User: The target is a response regulator transcription factor from Pseudomonadota, possibly just one domain of it. The binder is an antibody Fv.

Target: LTEREHDVLLRVAKGYTLPEIAVQLGLSRQTISDYVKNIYRKLNVSSRAEAALEAQRLGLFRSAASSAAMAR

Starting design: VH: QVQLVQSGAEVKKPGSSVKVSCKASGYTSSDKDIHWVRQAPGQGLEWMGWIDLDEGVTQYNEKFKGRVTITADKSTSTAYMELSSLRSEDTAVYYCARFSSDKSYWGQGTTVTVSS VL: DIQMTQSPSSLSASVGDRVTITCKASQNVSKYLAWYQQKPGKAPKSLISSASSLDSGVPSRFSGSGSGTDFTLTISSLQPEDFATYFCQQKKRYPSTFGQGTKVEIK

This is the structural model for those sequences.
Amino acid sequence: LTEREHDVLLRVAKGYTLPEIAVQLGLSRQTISDYVKNIYRKLNVSSRAEAALEAQRLGLFRSAASSAAMAR
Amino acid sequence: QVQLVQSGAEVKKPGSSVKVSCKASGYTSSDKDIHWVRQAPGQGLEWMGWIDLDEGVTQYNEKFKGRVTITADKSTSTAYMELSSLRSEDTAVYYCARFSSDKSYWGQGTTVTVSS
Amino acid sequence: DIQMTQSPSSLSASVGDRVTITCKASQNVSKYLAWYQQKPGKAPKSLISSASSLDSGVPSRFSGSGSGTDFTLTISSLQPEDFATYFCQQKKRYPSTFGQGTKVEIK
């Protein structure tokens, strides 16, 4: 994923709606829609729930707290 | 097909407020954004802000922040733009519009004249 | 804010001429650019979406091209009903911004 796609995916996974993400990132609703479509294609998913689960399974949300065990 | 029908022309005094309505019909199941754009006489188009009709999320052009409020009534598919503290330079045609990755749709425009 | 600059500001042309209008963005807007036609006293009319997609009901003599910062609207054979002002709009970022317009006058 590109850096911008990662920013969008993190917000999708946190449960923000596309209008909210547009405001947060300063992009138009259409631009965010296209990012989400590309992310779904790259992750081979078709819903927000699937995208969030796939991102978690791939460890895309790992933080400085990666030393803490996370269930899968 | 998408149609946007706006409220009628208004004549206002400086310092007052105006509220323009925009009723949307013929929506597809996606993209229920309404944008507001104005055009002063002999001038270009200026984006004022937008609202999502389903969730009510808004964003404003900072040029107008503090004077513009955009609201919606989801049950009637109607958006409203209110501009306060009117000045003569706010004299313009105010449009609502739907912008999508596809064809854009525009209301017929609402002329607002600010004069003493 | 992304500034949109159109060229020329106005032009005169004869029926049948090829007309080219350009729009330059101050930042990359990818393909998030639309073209509109506006006649006096009327709302803008959608012509081109996503830089190059001809909107439904628009005559095929209209075409758009470009990506990034440089965009072109072309009218391949000008007709009398094409006398109007033309605007570009970037739809990548808010505030969405418009070019200042190009007035097309028929000789």

Where does the antibody sit?

Reply: The site spans helices and adjoining loops. All structures and binding effects described here are computed, not measured. Numbering is sequential along each chain, and antibody residues are marked heavy or light.

Heavy CDR-H2 covers target T17, P19 and V23, while heavy D33 and D52 form salt bridges with target R29. Light CDR-L3 follows the target loop from G26 to S28, and light Y32 meets target T31 and D34.

User: What does heavy S101K do?

Reply: It is predicted to be beneficial. Serine at this CDR-H3 position only grazes target Q30. Lysine lies against it and forms a salt bridge with target D34, which probably outweighs the like charge of target K37 nearby. This candidate becomes the incumbent, the best design so far and the base for new substitutions.

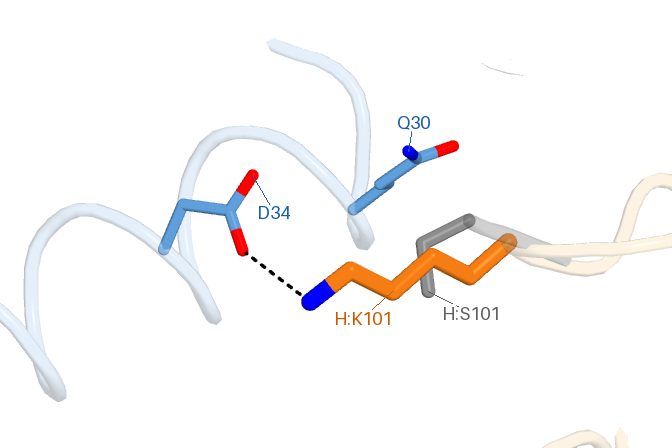
Heavy S101K with target Q30 and D34, showing the old side chain in gray, the new in orange and target residues in blue. These views use one predicted model apiece and draw its polar contacts as dashes; the text follows the consensus of the predictions, so the two can differ.

User: What about heavy D33I with heavy K101Y?

Reply: Computed binding goes down sharply, so the incumbent stays. The pair removes the charges behind the salt bridges from heavy D33, in CDR-H1, to target R29 and from heavy K101 to target D34. That loss is a plausible cause, but the candidate cannot be placed reliably on the target, leaving its new contacts unknown.

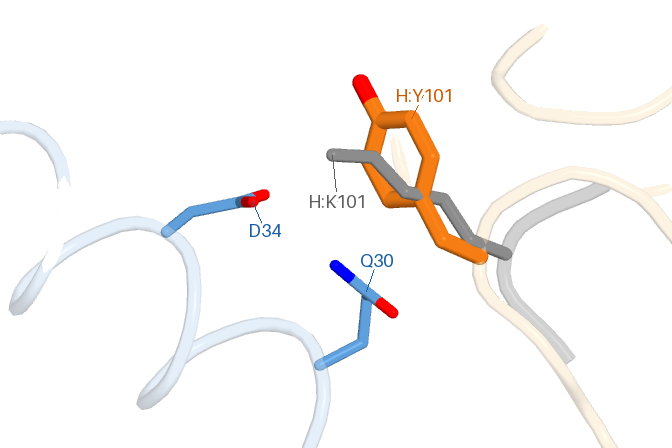
Heavy K101Y with target Q30 and D34.

User: And heavy E55M with heavy V57T?

Reply: This CDR-H2 pair is predicted to be deleterious and is dropped. Heavy E55 hydrogen-bonds to target T17 and rests against T17 and P19, whereas methionine finds no lasting contact. Threonine at heavy 57 touches target P19 as valine does. The lost glutamate contacts may matter, though either substitution could be responsible.

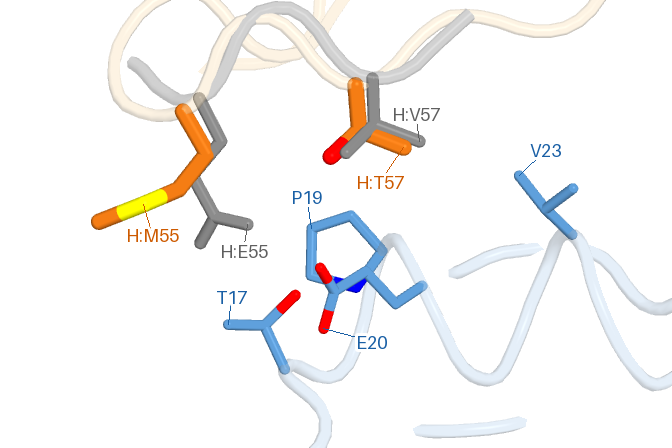
Heavy V57T and E55M with target T17, P19, E20 and V23.

User: How does heavy S100T fare?

Reply: It is predicted to be neutral and is not kept. Both side chains only skim target Q30 from CDR-H3, so the extra methyl group seems to have little to engage.

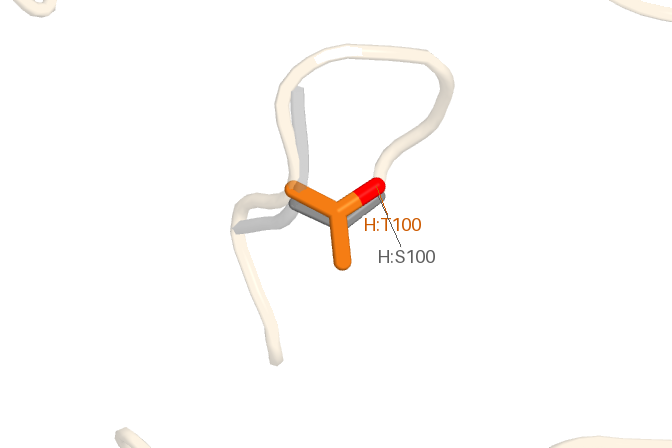
Heavy S100T, with no target residue close enough to draw.

User: What happens with heavy D52F and heavy T58Y?

Reply: Computed binding is about unchanged, and the incumbent stands. In CDR-H2, phenylalanine keeps contact with target P19 and lies against R29 in place of the aspartate's salt bridge. Heavy 58 stays at the fringe of target V23. Elsewhere, heavy D31 gains a salt bridge with target R29 and heavy Q59 loses target V23, so gains and losses may cancel.

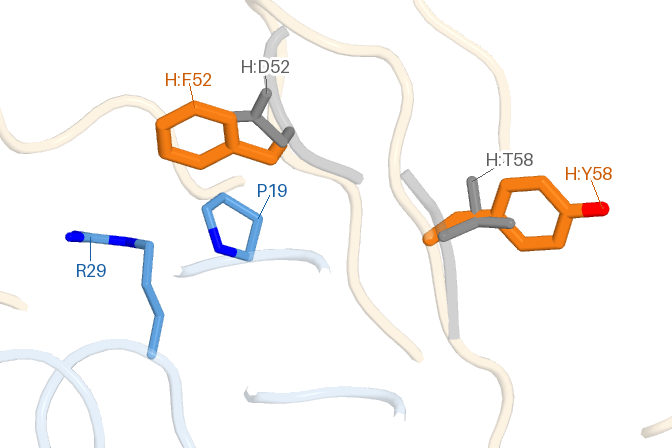
Heavy D52F and T58Y with target P19 and R29.

User: What about light K91Q with light K92Y?

Reply: Computed binding goes up, making this the incumbent. Both CDR-L3 positions retain their backbone hydrogen bonds to the target. Glutamine adds a hydrogen bond to target Q30, and tyrosine settles against target L27 and T31. The pair appears to add side-chain fit to an existing backbone attachment, though their shares cannot be separated.

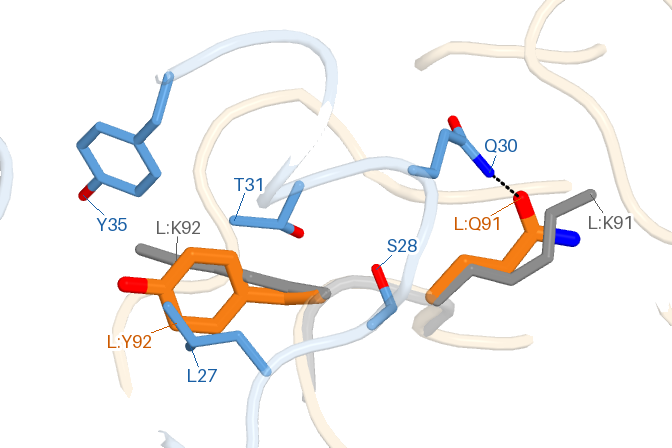
Light K92Y and K91Q with target L27, S28, Q30, T31 and Y35.

User: And heavy Q59F with light R93Y?

Reply: The pair is predicted to be strongly beneficial and joins the incumbent. In CDR-H2, phenylalanine replaces a polar side chain against hydrophobic target V23. In CDR-L3, tyrosine keeps contact with target L27 while removing a positive charge near target R4. Better nonpolar matching and less repulsion could both contribute. Light Y92 also gains a hydrogen bond to target Y35 and loses a backbone one to S28, while heavy D33 and D52 lose their salt bridges with target R29.

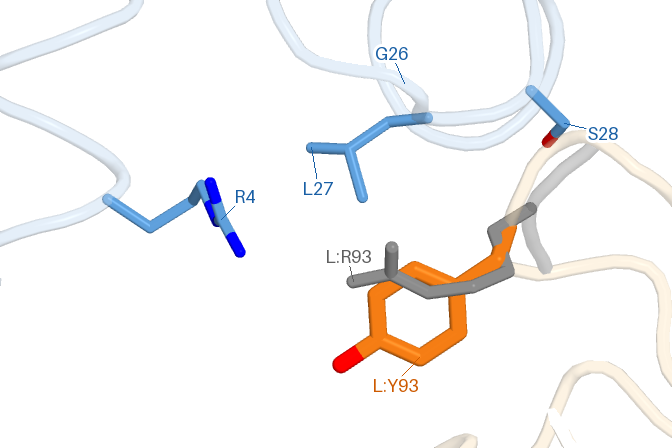
Light R93Y with target R4, G26, L27 and S28.

User: How do heavy V57L and light Y32N fare?

Reply: Computed binding goes down, and neither is kept. Light Y32, in CDR-L1, lies across target Q30, T31 and D34 and hydrogen-bonds to D34. The smaller asparagine trades all that for hydrogen bonds to Q30 and T31. Leucine at heavy 57 reaches target E20 as well as P19, while heavy F59 loses target V23. Losing the ring may be costly, but the heavy-chain shifts cloud that reading.

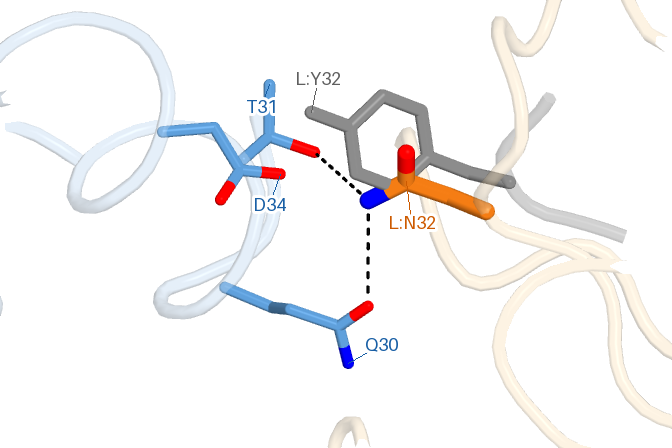
Light Y32N with target Q30, T31 and D34.

User: What of heavy F59Y with heavy F99R?

Reply: This candidate is predicted to be deleterious and is set aside. Either ring at heavy 59 contacts target V23. In CDR-H3, arginine turns a marginal contact with target Q30 into a close, hydrogen-bonded one. However, the incumbent's salt bridges from heavy K101 to target D34 and from heavy D31 to target R29 disappear. The added positive charge might displace heavy K101, although arginine is not tested alone.

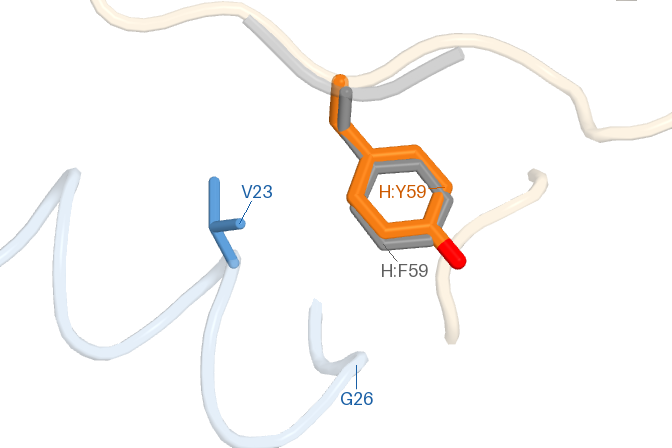
Heavy F59Y with target V23 and G26.

User: What does light Y32H do?

Reply: Computed binding holds about level, so tyrosine stays. Histidine loses target T31 but still rests against Q30 and D34 and hydrogen-bonds to D34. A ring able to make that bond may be what this position needs.

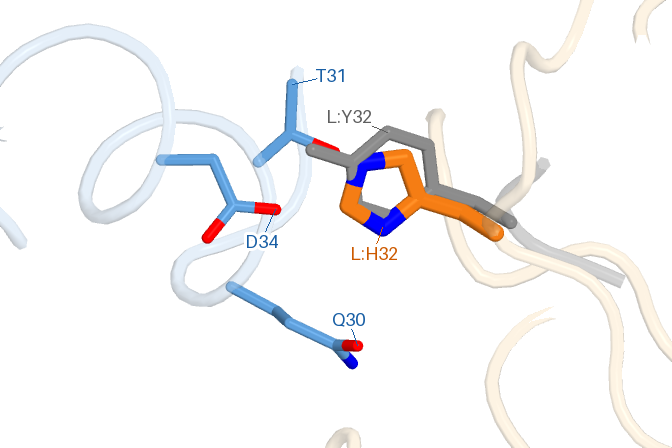
Light Y32H with target Q30, T31 and D34.

User: And heavy D52H with heavy E55A?

Reply: Together they are predicted to be neutral, leaving the incumbent in place. Both positions still touch target P19. Alanine gives up target T17 but also removes a negative charge near target E20. Histidine adds contact with target R29, and heavy D33 regains its salt bridge there. These changes may offset one another.

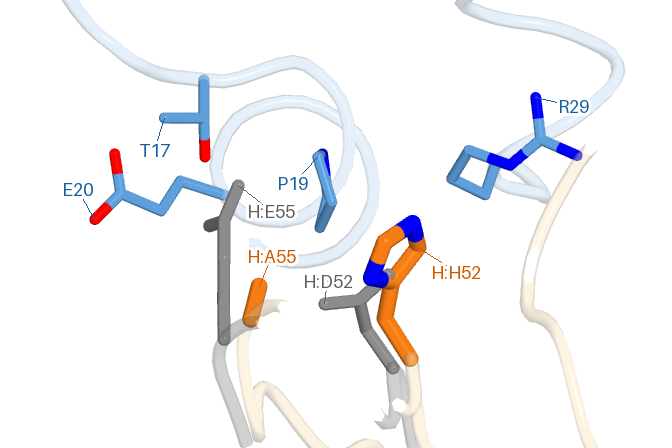
Heavy E55A and D52H with target T17, P19, E20 and R29.

User: How about light Y93H?

Reply: Computed binding goes down, and tyrosine is retained. It sits against target L27, whereas histidine only brushes G26, L27 and S28. Heavy D52 recovers its salt bridge with target R29, and light Y92 a backbone hydrogen bond to target S28. The decline despite those gains suggests that the larger ring's contact matters.

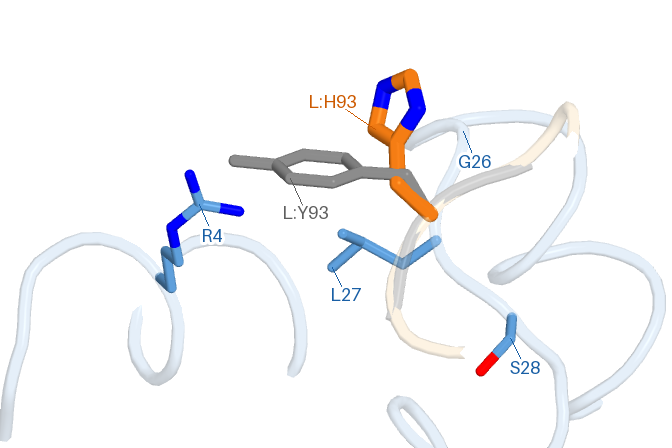
Light Y93H with target R4, G26, L27 and S28.

User: What happens with heavy E55D?

Reply: It is predicted to be deleterious, so glutamate stays. The shorter aspartate keeps the hydrogen bond to target T17 and the contact with P19, but no longer nestles against T17 or approaches E20. The contacts do not fully explain this, since the alanine candidate loses T17 entirely and comes out neutral, albeit with another substitution.

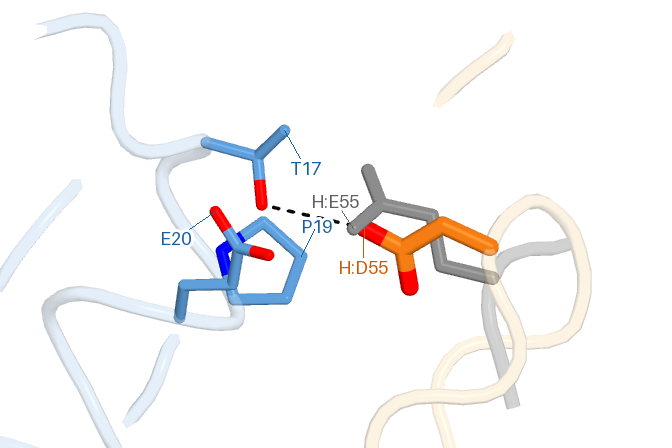
Heavy E55D with target T17, P19 and E20.

User: And heavy D52E with light Y92S?

Reply: Computed binding goes down, and the incumbent holds. Glutamate adds contact with target R29 to that with P19, and heavy D33 regains its salt bridge. Serine preserves backbone hydrogen bonding but loses the ring's contact with target L27 and T31 and its hydrogen bond to Y35. Light Q91 also loses its bond to target Q30. The light-chain losses are a plausible cause, though not an isolated one.

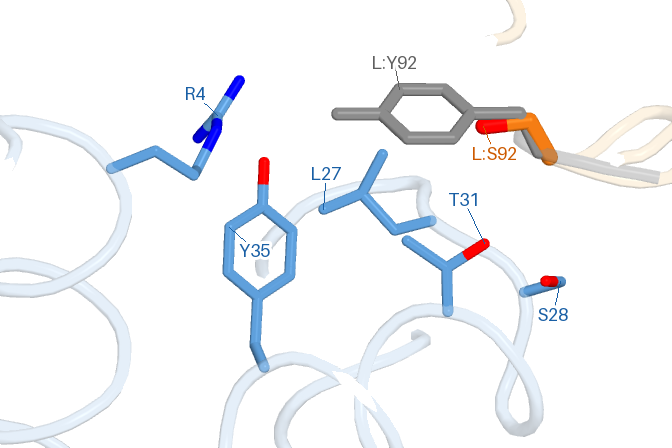
Light Y92S with target R4, L27, S28, T31 and Y35.

User: What does heavy T58S do?

Reply: The substitution is predicted to be neutral and is not adopted. Heavy V57 gains contact with target E20, but threonine and serine alike hardly reach target V23, suggesting a peripheral position.

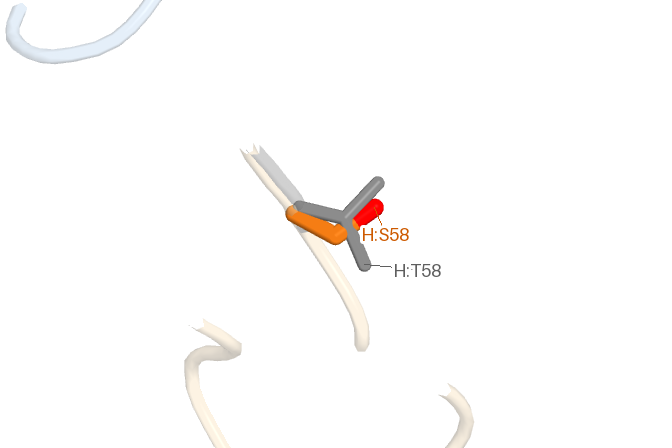
Heavy T58S, with no target residue close enough to draw.

User: Which design is best overall?

Reply: It is the incumbent carrying heavy Q59F and S101K with light K91Q, K92Y and R93Y. Its predicted binding is far better than the starting design's, and its interface is modelled with confidence.

Final design: VH: QVQLVQSGAEVKKPGSSVKVSCKASGYTSSDKDIHWVRQAPGQGLEWMGWIDLDEGVTFYNEKFKGRVTITADKSTSTAYMELSSLRSEDTAVYYCARFSKDKSYWGQGTTVTVSS VL: DIQMTQSPSSLSASVGDRVTITCKASQNVSKYLAWYQQKPGKAPKSLISSASSLDSGVPSRFSGSGSGTDFTLTISSLQPEDFATYFCQQQYYYPSTFGQGTKVEIK

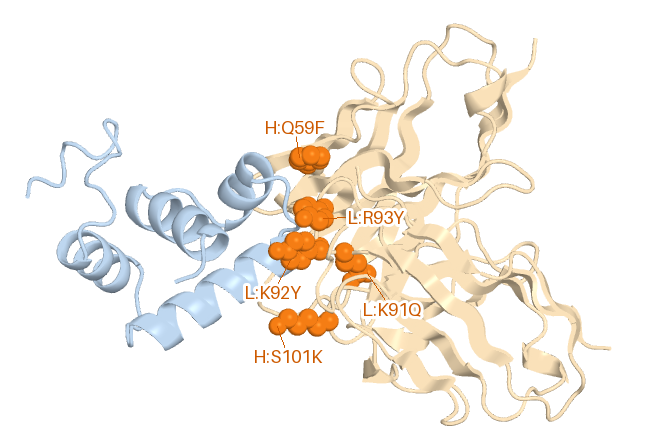
The whole final complex, with the target pale blue, the binder pale orange and side chains that differ from the start as orange spheres.

User: What does this target want from a binder?

Reply: The predictions favor tyrosines at light 92 and 93 against target L27, alongside light Y94, with CDR-L3 keeping its backbone hydrogen bonds to target S28. They also favor lysine at heavy 101 and a hydrogen-bonding ring, tyrosine or histidine, at light 32, both engaging target D34. Glutamine at light 91 by target Q30 and phenylalanine at heavy 59 on target V23 are supported only as parts of pairs.

Heavy W50, D52, E55 and V57 cover target P19, with glutamate preferred to aspartate at heavy 55. Heavy D31 pairs with target R29, though that partner varies among candidates. Heavy 58 and 100 seem to offer little.

The predictions argue against smaller side chains at light 92 and 93 and against removing the heavy D33 and K101 charges together. More tentatively, they disfavor asparagine at light 32, arginine at heavy 99 and positive charge beside target R4.